Side-chain edits at the interface of a minibinder and a bacterial phosphatase

The starting design was a 64-residue minibinder that sat with two helices and their connecting loop against a mostly loop-built surface of a protein-tyrosine-phosphatase from Actinomycetota. All structures and outcomes here were computed rather than measured, so every statement about binding is a prediction drawn from a modelled interface.

The target, which may be one domain of the protein, had this sequence: MTRRIALVCLGNICRSPMAHVVLEQRLADAGIDDVVVTSSGTGDWHVGQPMDERAAATLTAAGYDATRHRARNFTPDWFGEQDLILTMDASNHADVLALARSDEDRAKVRMYRSFDPEADTPDAEVPDPWYGGPEGFDEVLRMVERTTDGIVRYLSDAS

The binder began as: NEAERVVEEIRLMGFSFLSKAEENKVKKAAHDLASLNRNGQYGREMEETIEYLESVLRRYRALQ

This is the structural model for those sequences.
């Protein structure tokens, strides 16, 4: 009954934590209580760290609670634990698939923005805002909010 | 400090002069350096990571 969704990026301090926070909030707003959201990074550099302060500031300005995140690392055990694994970019996607050991594992992995109703292709990415100027975090939030609406619709239709 | 400066410069440089594989490698090395610095790991691994990233920055600057 409970569905488990993992959101995965490189460091789990910018993109996947923002997506994690937004999805949890929108599920709560929609009264969906049979979905568990987690997030992790393909790299382990920041395990135990809070969200990047710029990502947190962007979420806070938009009314989200960014204070509870602690970074985690994606491991092969996650394939057995998760029903759906959503990766932020092609590099994240390749790194996660490299850990898969069966067709069942691989079938769980999708590009995150494949749920974005405005994405031009199913392999559209969320750009990594850790690099570049501050406007990248606003852009990521817009993509995340739009993609989250697609995910919530998908989960509502599949219930 | 030097690690902080190098991380910040990599974060702000453009990546279009690198192949996708090199770009991924540089980005991962920048995260590694940030982690080493945060954890106070001021040894040979940090020095080697700085040397690598500085070489990438020199290539970038030469193209500007």

On the binder's first helix, V7 and R11 lay against target W130, and F15, in the loop, rested on target Y131. The second helix supplied the other contacts. Binder K27 met target Y131, A30 and A34 faced W130, and H31 sat among L10, W45, H46, W130 and Y131. Binder K28, D32, S35 and R38 ran alongside target W45. A script chose the edits, each made on the best design so far.

The first round changed R to Q at position 11, and the variant scored below the starting design. Binder R11 had lain against target W130 and hydrogen bonded to its backbone, despite being near the like charge of target R54. Glutamine removed that repulsion, but the variant could not be placed with confidence. The shorter side chain may have given up more than it relieved.

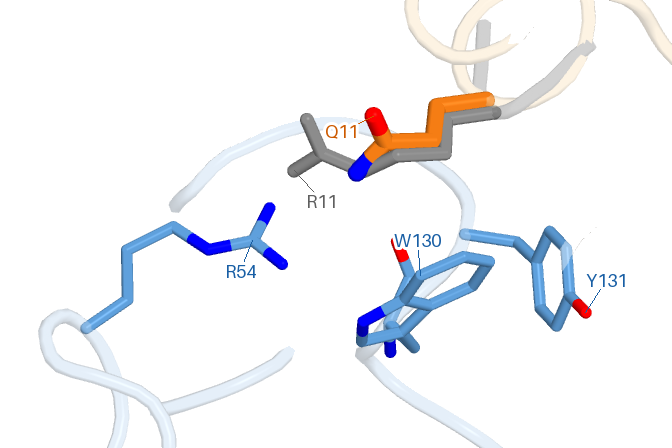
R to Q at position 11, overlaid on the earlier pose near target R54, W130 and Y131, with the old side chain gray, the new one orange and target residues blue. These views use one predicted model apiece and draw its polar contacts as dashes; the discussion ignores those that don't recur across predictions.

An edit of R to I at position 11 was expected to hurt. Isoleucine is hydrophobic and could in principle cover a tryptophan ring, but its side chain cannot donate arginine's hydrogen bond to the target W130 backbone. No reliable pose emerged to confirm that explanation.

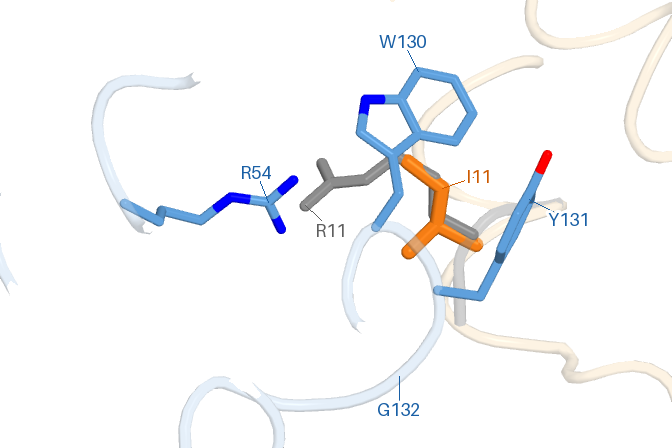
R to I at position 11, overlaid on the earlier pose near target R54, W130, Y131 and G132.

With H to Y at position 31, the modelled interaction became much weaker. The histidine had nestled against target L10, W45 and W130 while hydrogen bonding to H46 and Y131. The variant's placement was uncertain, but tyrosine is longer and carries its polar group elsewhere, so it probably could not reproduce that close fit.

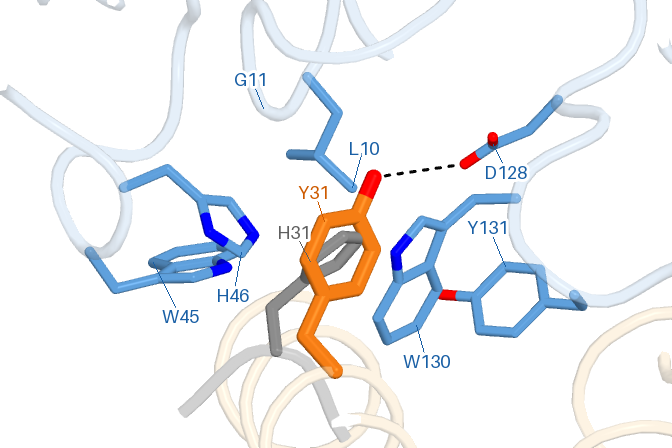
H to Y at position 31, with target residues including L10, W45, H46, W130 and Y131.

The calculation disfavored A to Q at position 30. The binder's alanine had set its methyl group against target W130. A longer, polar side chain may have crowded the ring, although the model gave no dependable arrangement in which to check.

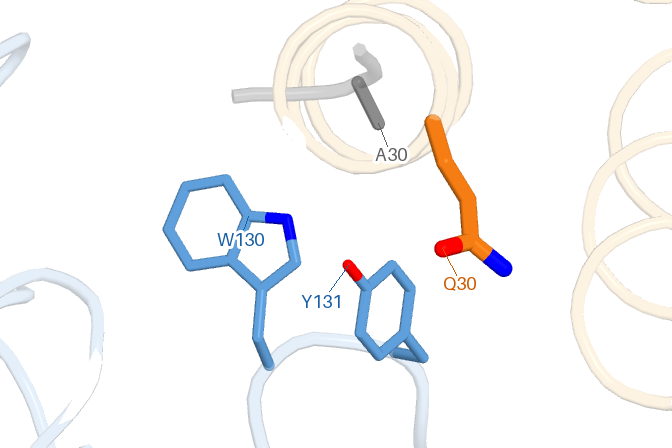
A to Q at position 30, beside target W130 and Y131.

Changing R to L at position 11 scored below the best design so far, and the pose was unresolved. Leucine suits a helix better than isoleucine does, yet it fared similarly. Hydrophobic contact alone apparently could not replace arginine's combination of reach and hydrogen bonding at target W130.

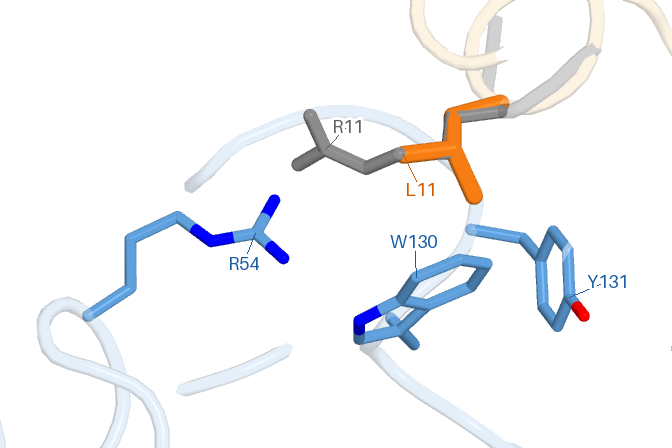
R to L at position 11, overlaid on the earlier pose near target R54, W130 and Y131.

The next round, N to L at position 24, was expected to hurt considerably. This asparagine on the binder's second helix had only grazed target S91, and the leucine variant had no trustworthy pose. So slight a contact did not explain so large an effect.

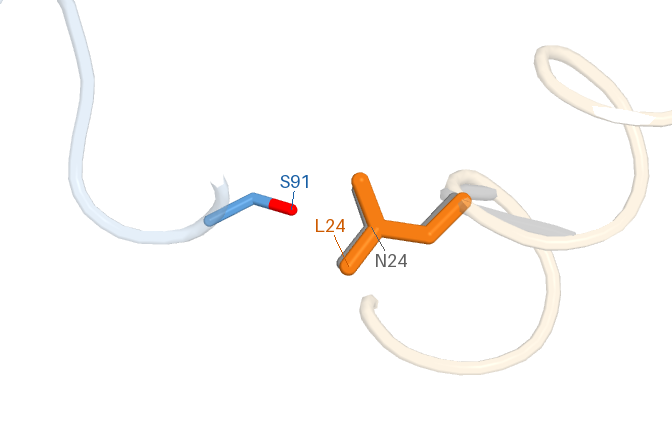
N to L at position 24, overlaid on the earlier pose near target S91.

K to Y at position 27 was strongly disfavored by the calculation. The binder's lysine had lain along target Y131, and its backbone had hydrogen bonded to that residue. Any amino acid could supply that backbone group, so the trouble more plausibly came from fitting a rigid ring where a flexible chain had been. The variant's position remained uncertain.

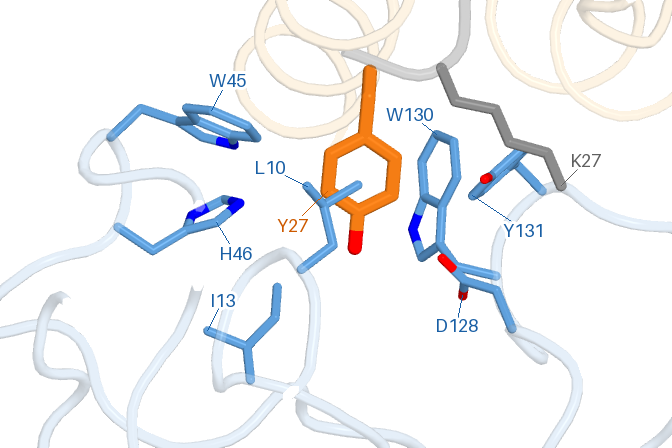
K to Y at position 27, with target residues including L10, D128, W130 and Y131.

After A to S at position 34, the modelled interaction grew weaker and no convincing pose was found. The alanine had touched target W130. Serine adds only a hydroxyl, which suggested that a polar group was poorly suited to this spot beside the ring.

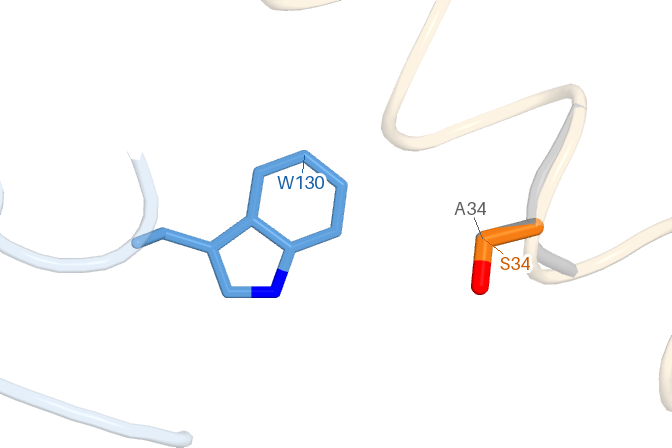
A to S at position 34, overlaid on the earlier pose near target W130.

K to W at position 28 scored about level with the best design so far and was not kept. The lysine had contacted target L10 and W45 and formed a salt bridge with D95. Tryptophan retained the L10 and W45 contacts and reached G43, but the salt bridge disappeared, as did the hydrogen bond from binder S35 to the W45 backbone. Added packing seemed to offset the polar losses.

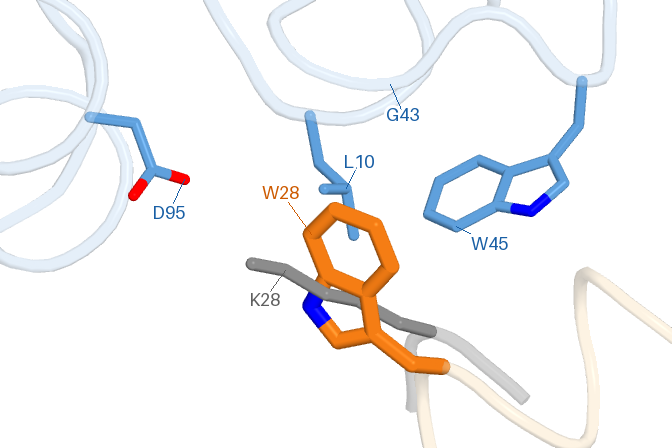
K to W at position 28, with target L10, G43, W45 and D95.

The variant with V to L at position 7 scored far below the best design so far. Valine had rested on target W130 from the binder's first helix. Leucine is also hydrophobic but extends farther, and may have disturbed the fit there. Without a reliable pose, the size of the loss remained unexplained.

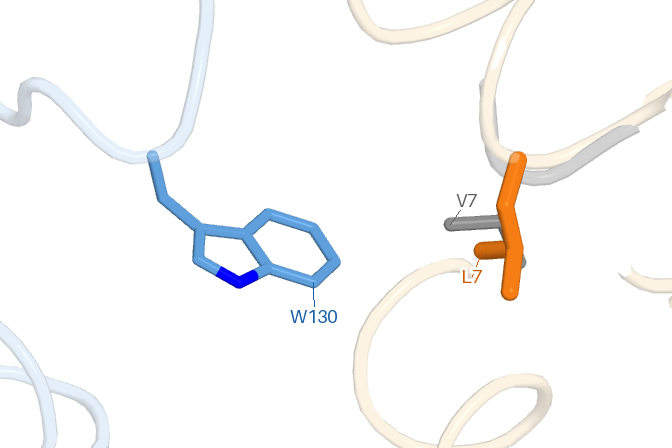
V to L at position 7, overlaid on the earlier pose near target W130.

R to W at position 11 made the modelled interaction much weaker, again with no secure placement. Tryptophan has both bulk and a hydrogen-bond donor, but holds them in a rigid ring system. It probably could not follow the path by which arginine lay along target W130 and reached its backbone.

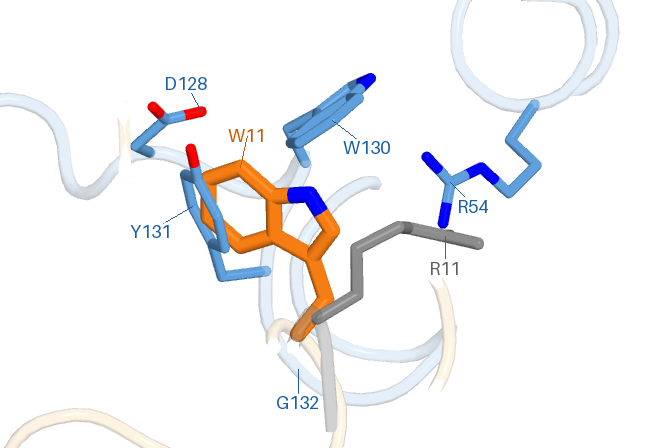
R to W at position 11, overlaid on the earlier pose near target R54, D128, W130, Y131 and G132.

An edit of F to Q at position 15 was disfavored. The phenylalanine in the binder's loop had pressed against target Y131, and glutamine offers much less nonpolar surface. Loss of that packing was a likely cause, though the new pose was too doubtful to show it.

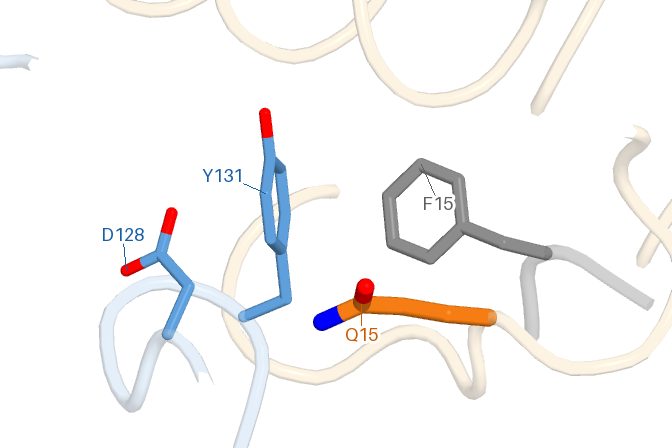
F to Q at position 15, near target D128 and Y131.

A to F at position 34 was strongly favored by the calculation, and this variant became the best design so far. Alanine had reached only target W130, whereas phenylalanine lay against both W130 and H46. The ring appeared to fill available space between the target loops carrying those residues. The predicted gain came even though binder S35 lost its hydrogen bond to the target W45 backbone.

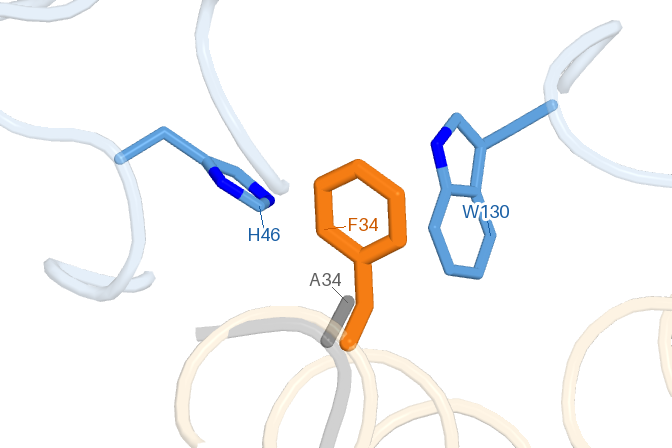
A to F at position 34, with target H46 and W130.

With F34 in place, D to L at position 32 was expected to help, and it too was carried forward. In the F34 design, the aspartate had hydrogen bonded to target W45. Leucine packed against that tryptophan instead. A nonpolar side chain probably suited the broad ring better than a carboxylate, which is costly to withdraw from water.

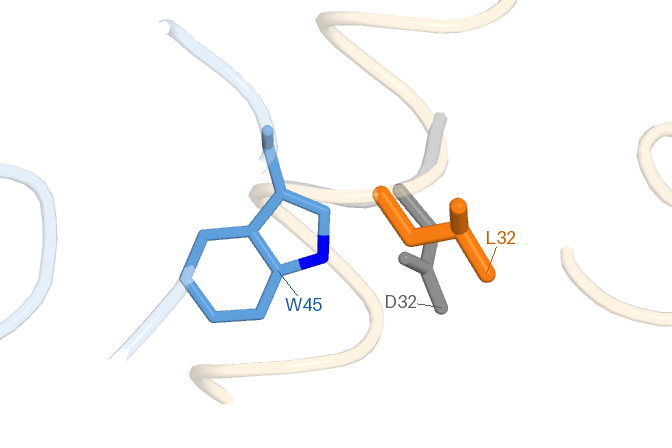
D to L at position 32, beside target W45.

R to S at position 11 scored below the best design so far, which now carried L32 and F34. Serine kept the backbone-to-backbone hydrogen bond that arginine had made with target G132, touched Y131 and avoided the like charge of R54. However, it lost both the packing on W130 and the hydrogen bond to that residue's backbone. This supported the inference that arginine's hold on W130 outweighed its awkward charge.

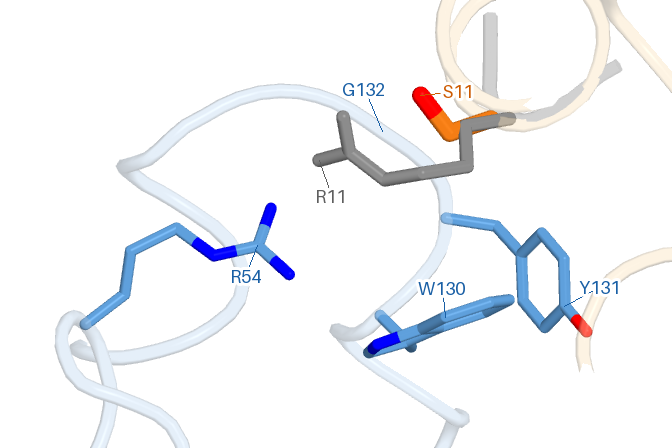
R to S at position 11, with target R54, W130, Y131 and G132.

The modelled interaction weakened with F to Y at position 15. Phenylalanine had been well seated on target Y131, but tyrosine scarcely reached it. Together with the glutamine result, this suggested that the position preferred a wholly nonpolar side chain, and that keeping an aromatic ring was not enough.

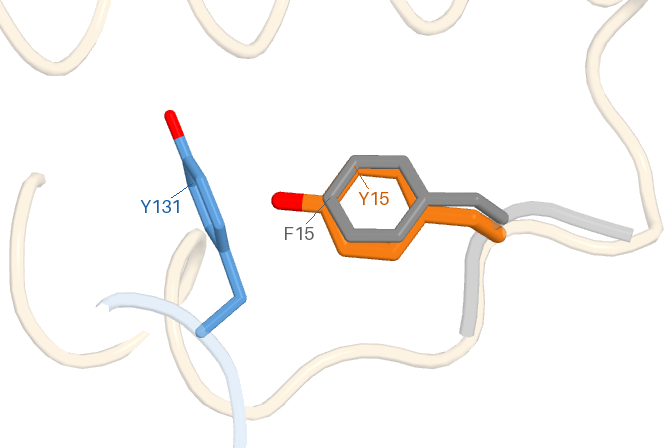
F to Y at position 15, beside target Y131.

F to Y at position 34 was expected to hurt greatly. Tyrosine still met target W130 but lost H46, and the binder shifted. Binder K27 gained contacts with target L10 and D128, including a salt bridge to the latter, while binder R11 moved away from R54 and lost its W130 packing and its backbone hydrogen bond to G132. The extra hydroxyl apparently did not fit where the phenyl ring had, and the new contacts did not compensate.

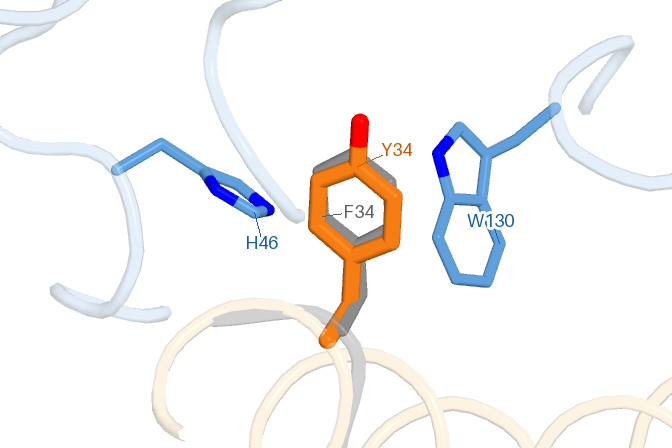
F to Y at position 34, with target H46 and W130.

The calculation heavily disfavored H to L at position 31, and it yielded no credible pose. In the best design so far, the histidine touched target L10, W45 and W130 and hydrogen bonded to H46. Leucine is of broadly similar size but is neither flat nor polar. Taken with tyrosine, it implied a need for a compact ring able to hydrogen bond.

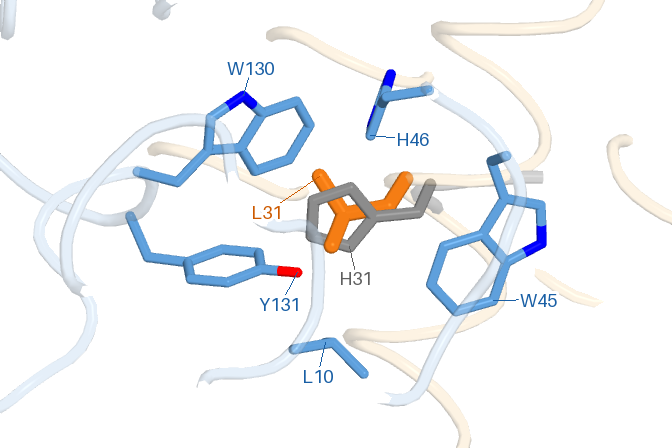
H to L at position 31, with target L10, W45, H46, W130 and Y131.

R to L at position 38 scored far below the best design so far. Arginine had hydrogen bonded to target H46 and the W45 backbone while lying against Q49. Leucine kept only the Q49 contact. Binder S35 regained its hydrogen bond to the W45 backbone, but this seemed a poor substitute for those arginine had supplied.

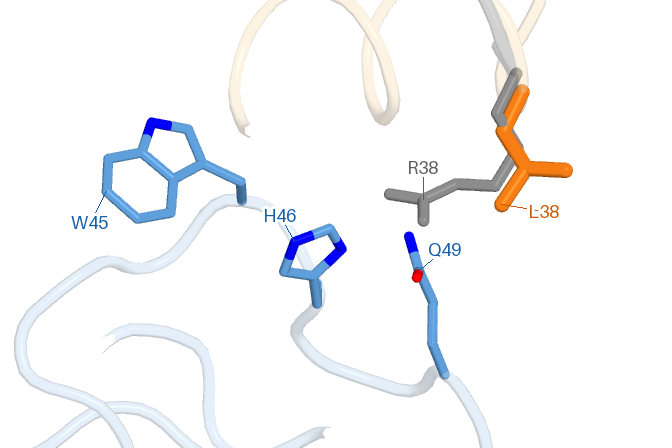
R to L at position 38, with target W45, H46 and Q49.

The best design overall combined A to F at position 34 with D to L at position 32. It scored far above the start, and its interface was predicted with confidence.

Its sequence was: NEAERVVEEIRLMGFSFLSKAEENKVKKAAHLLFSLNRNGQYGREMEETIEYLESVLRRYRALQ

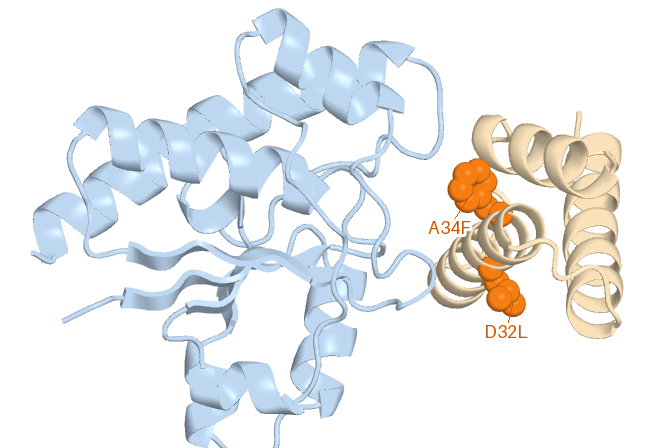
The whole final complex, with the target pale blue, the binder pale orange and the side chains that differ from the start as orange spheres.

The predictions favored a binder that covered the target's aromatic loop residues with closely fitting nonpolar side chains: phenylalanine at binder position 34 against target H46 and W130, leucine at 32 against W45, and phenylalanine at 15 against Y131. They also favored keeping the hydrogen-bonding residues, namely the compact H31 at the centre, R11 reaching the target W130 backbone, and R38 reaching H46 and the W45 backbone. Position 28 accepted lysine or tryptophan about equally.

The edits to avoid, by these calculations, were hydroxyls at binder positions 15 and 34, bulkier replacements for V7, K27 and A30, and leucine in place of N24. Extra hydrophobic surface was favored only at particular spots beside the target's rings, and was disfavored whenever it replaced H31, R11 or R38.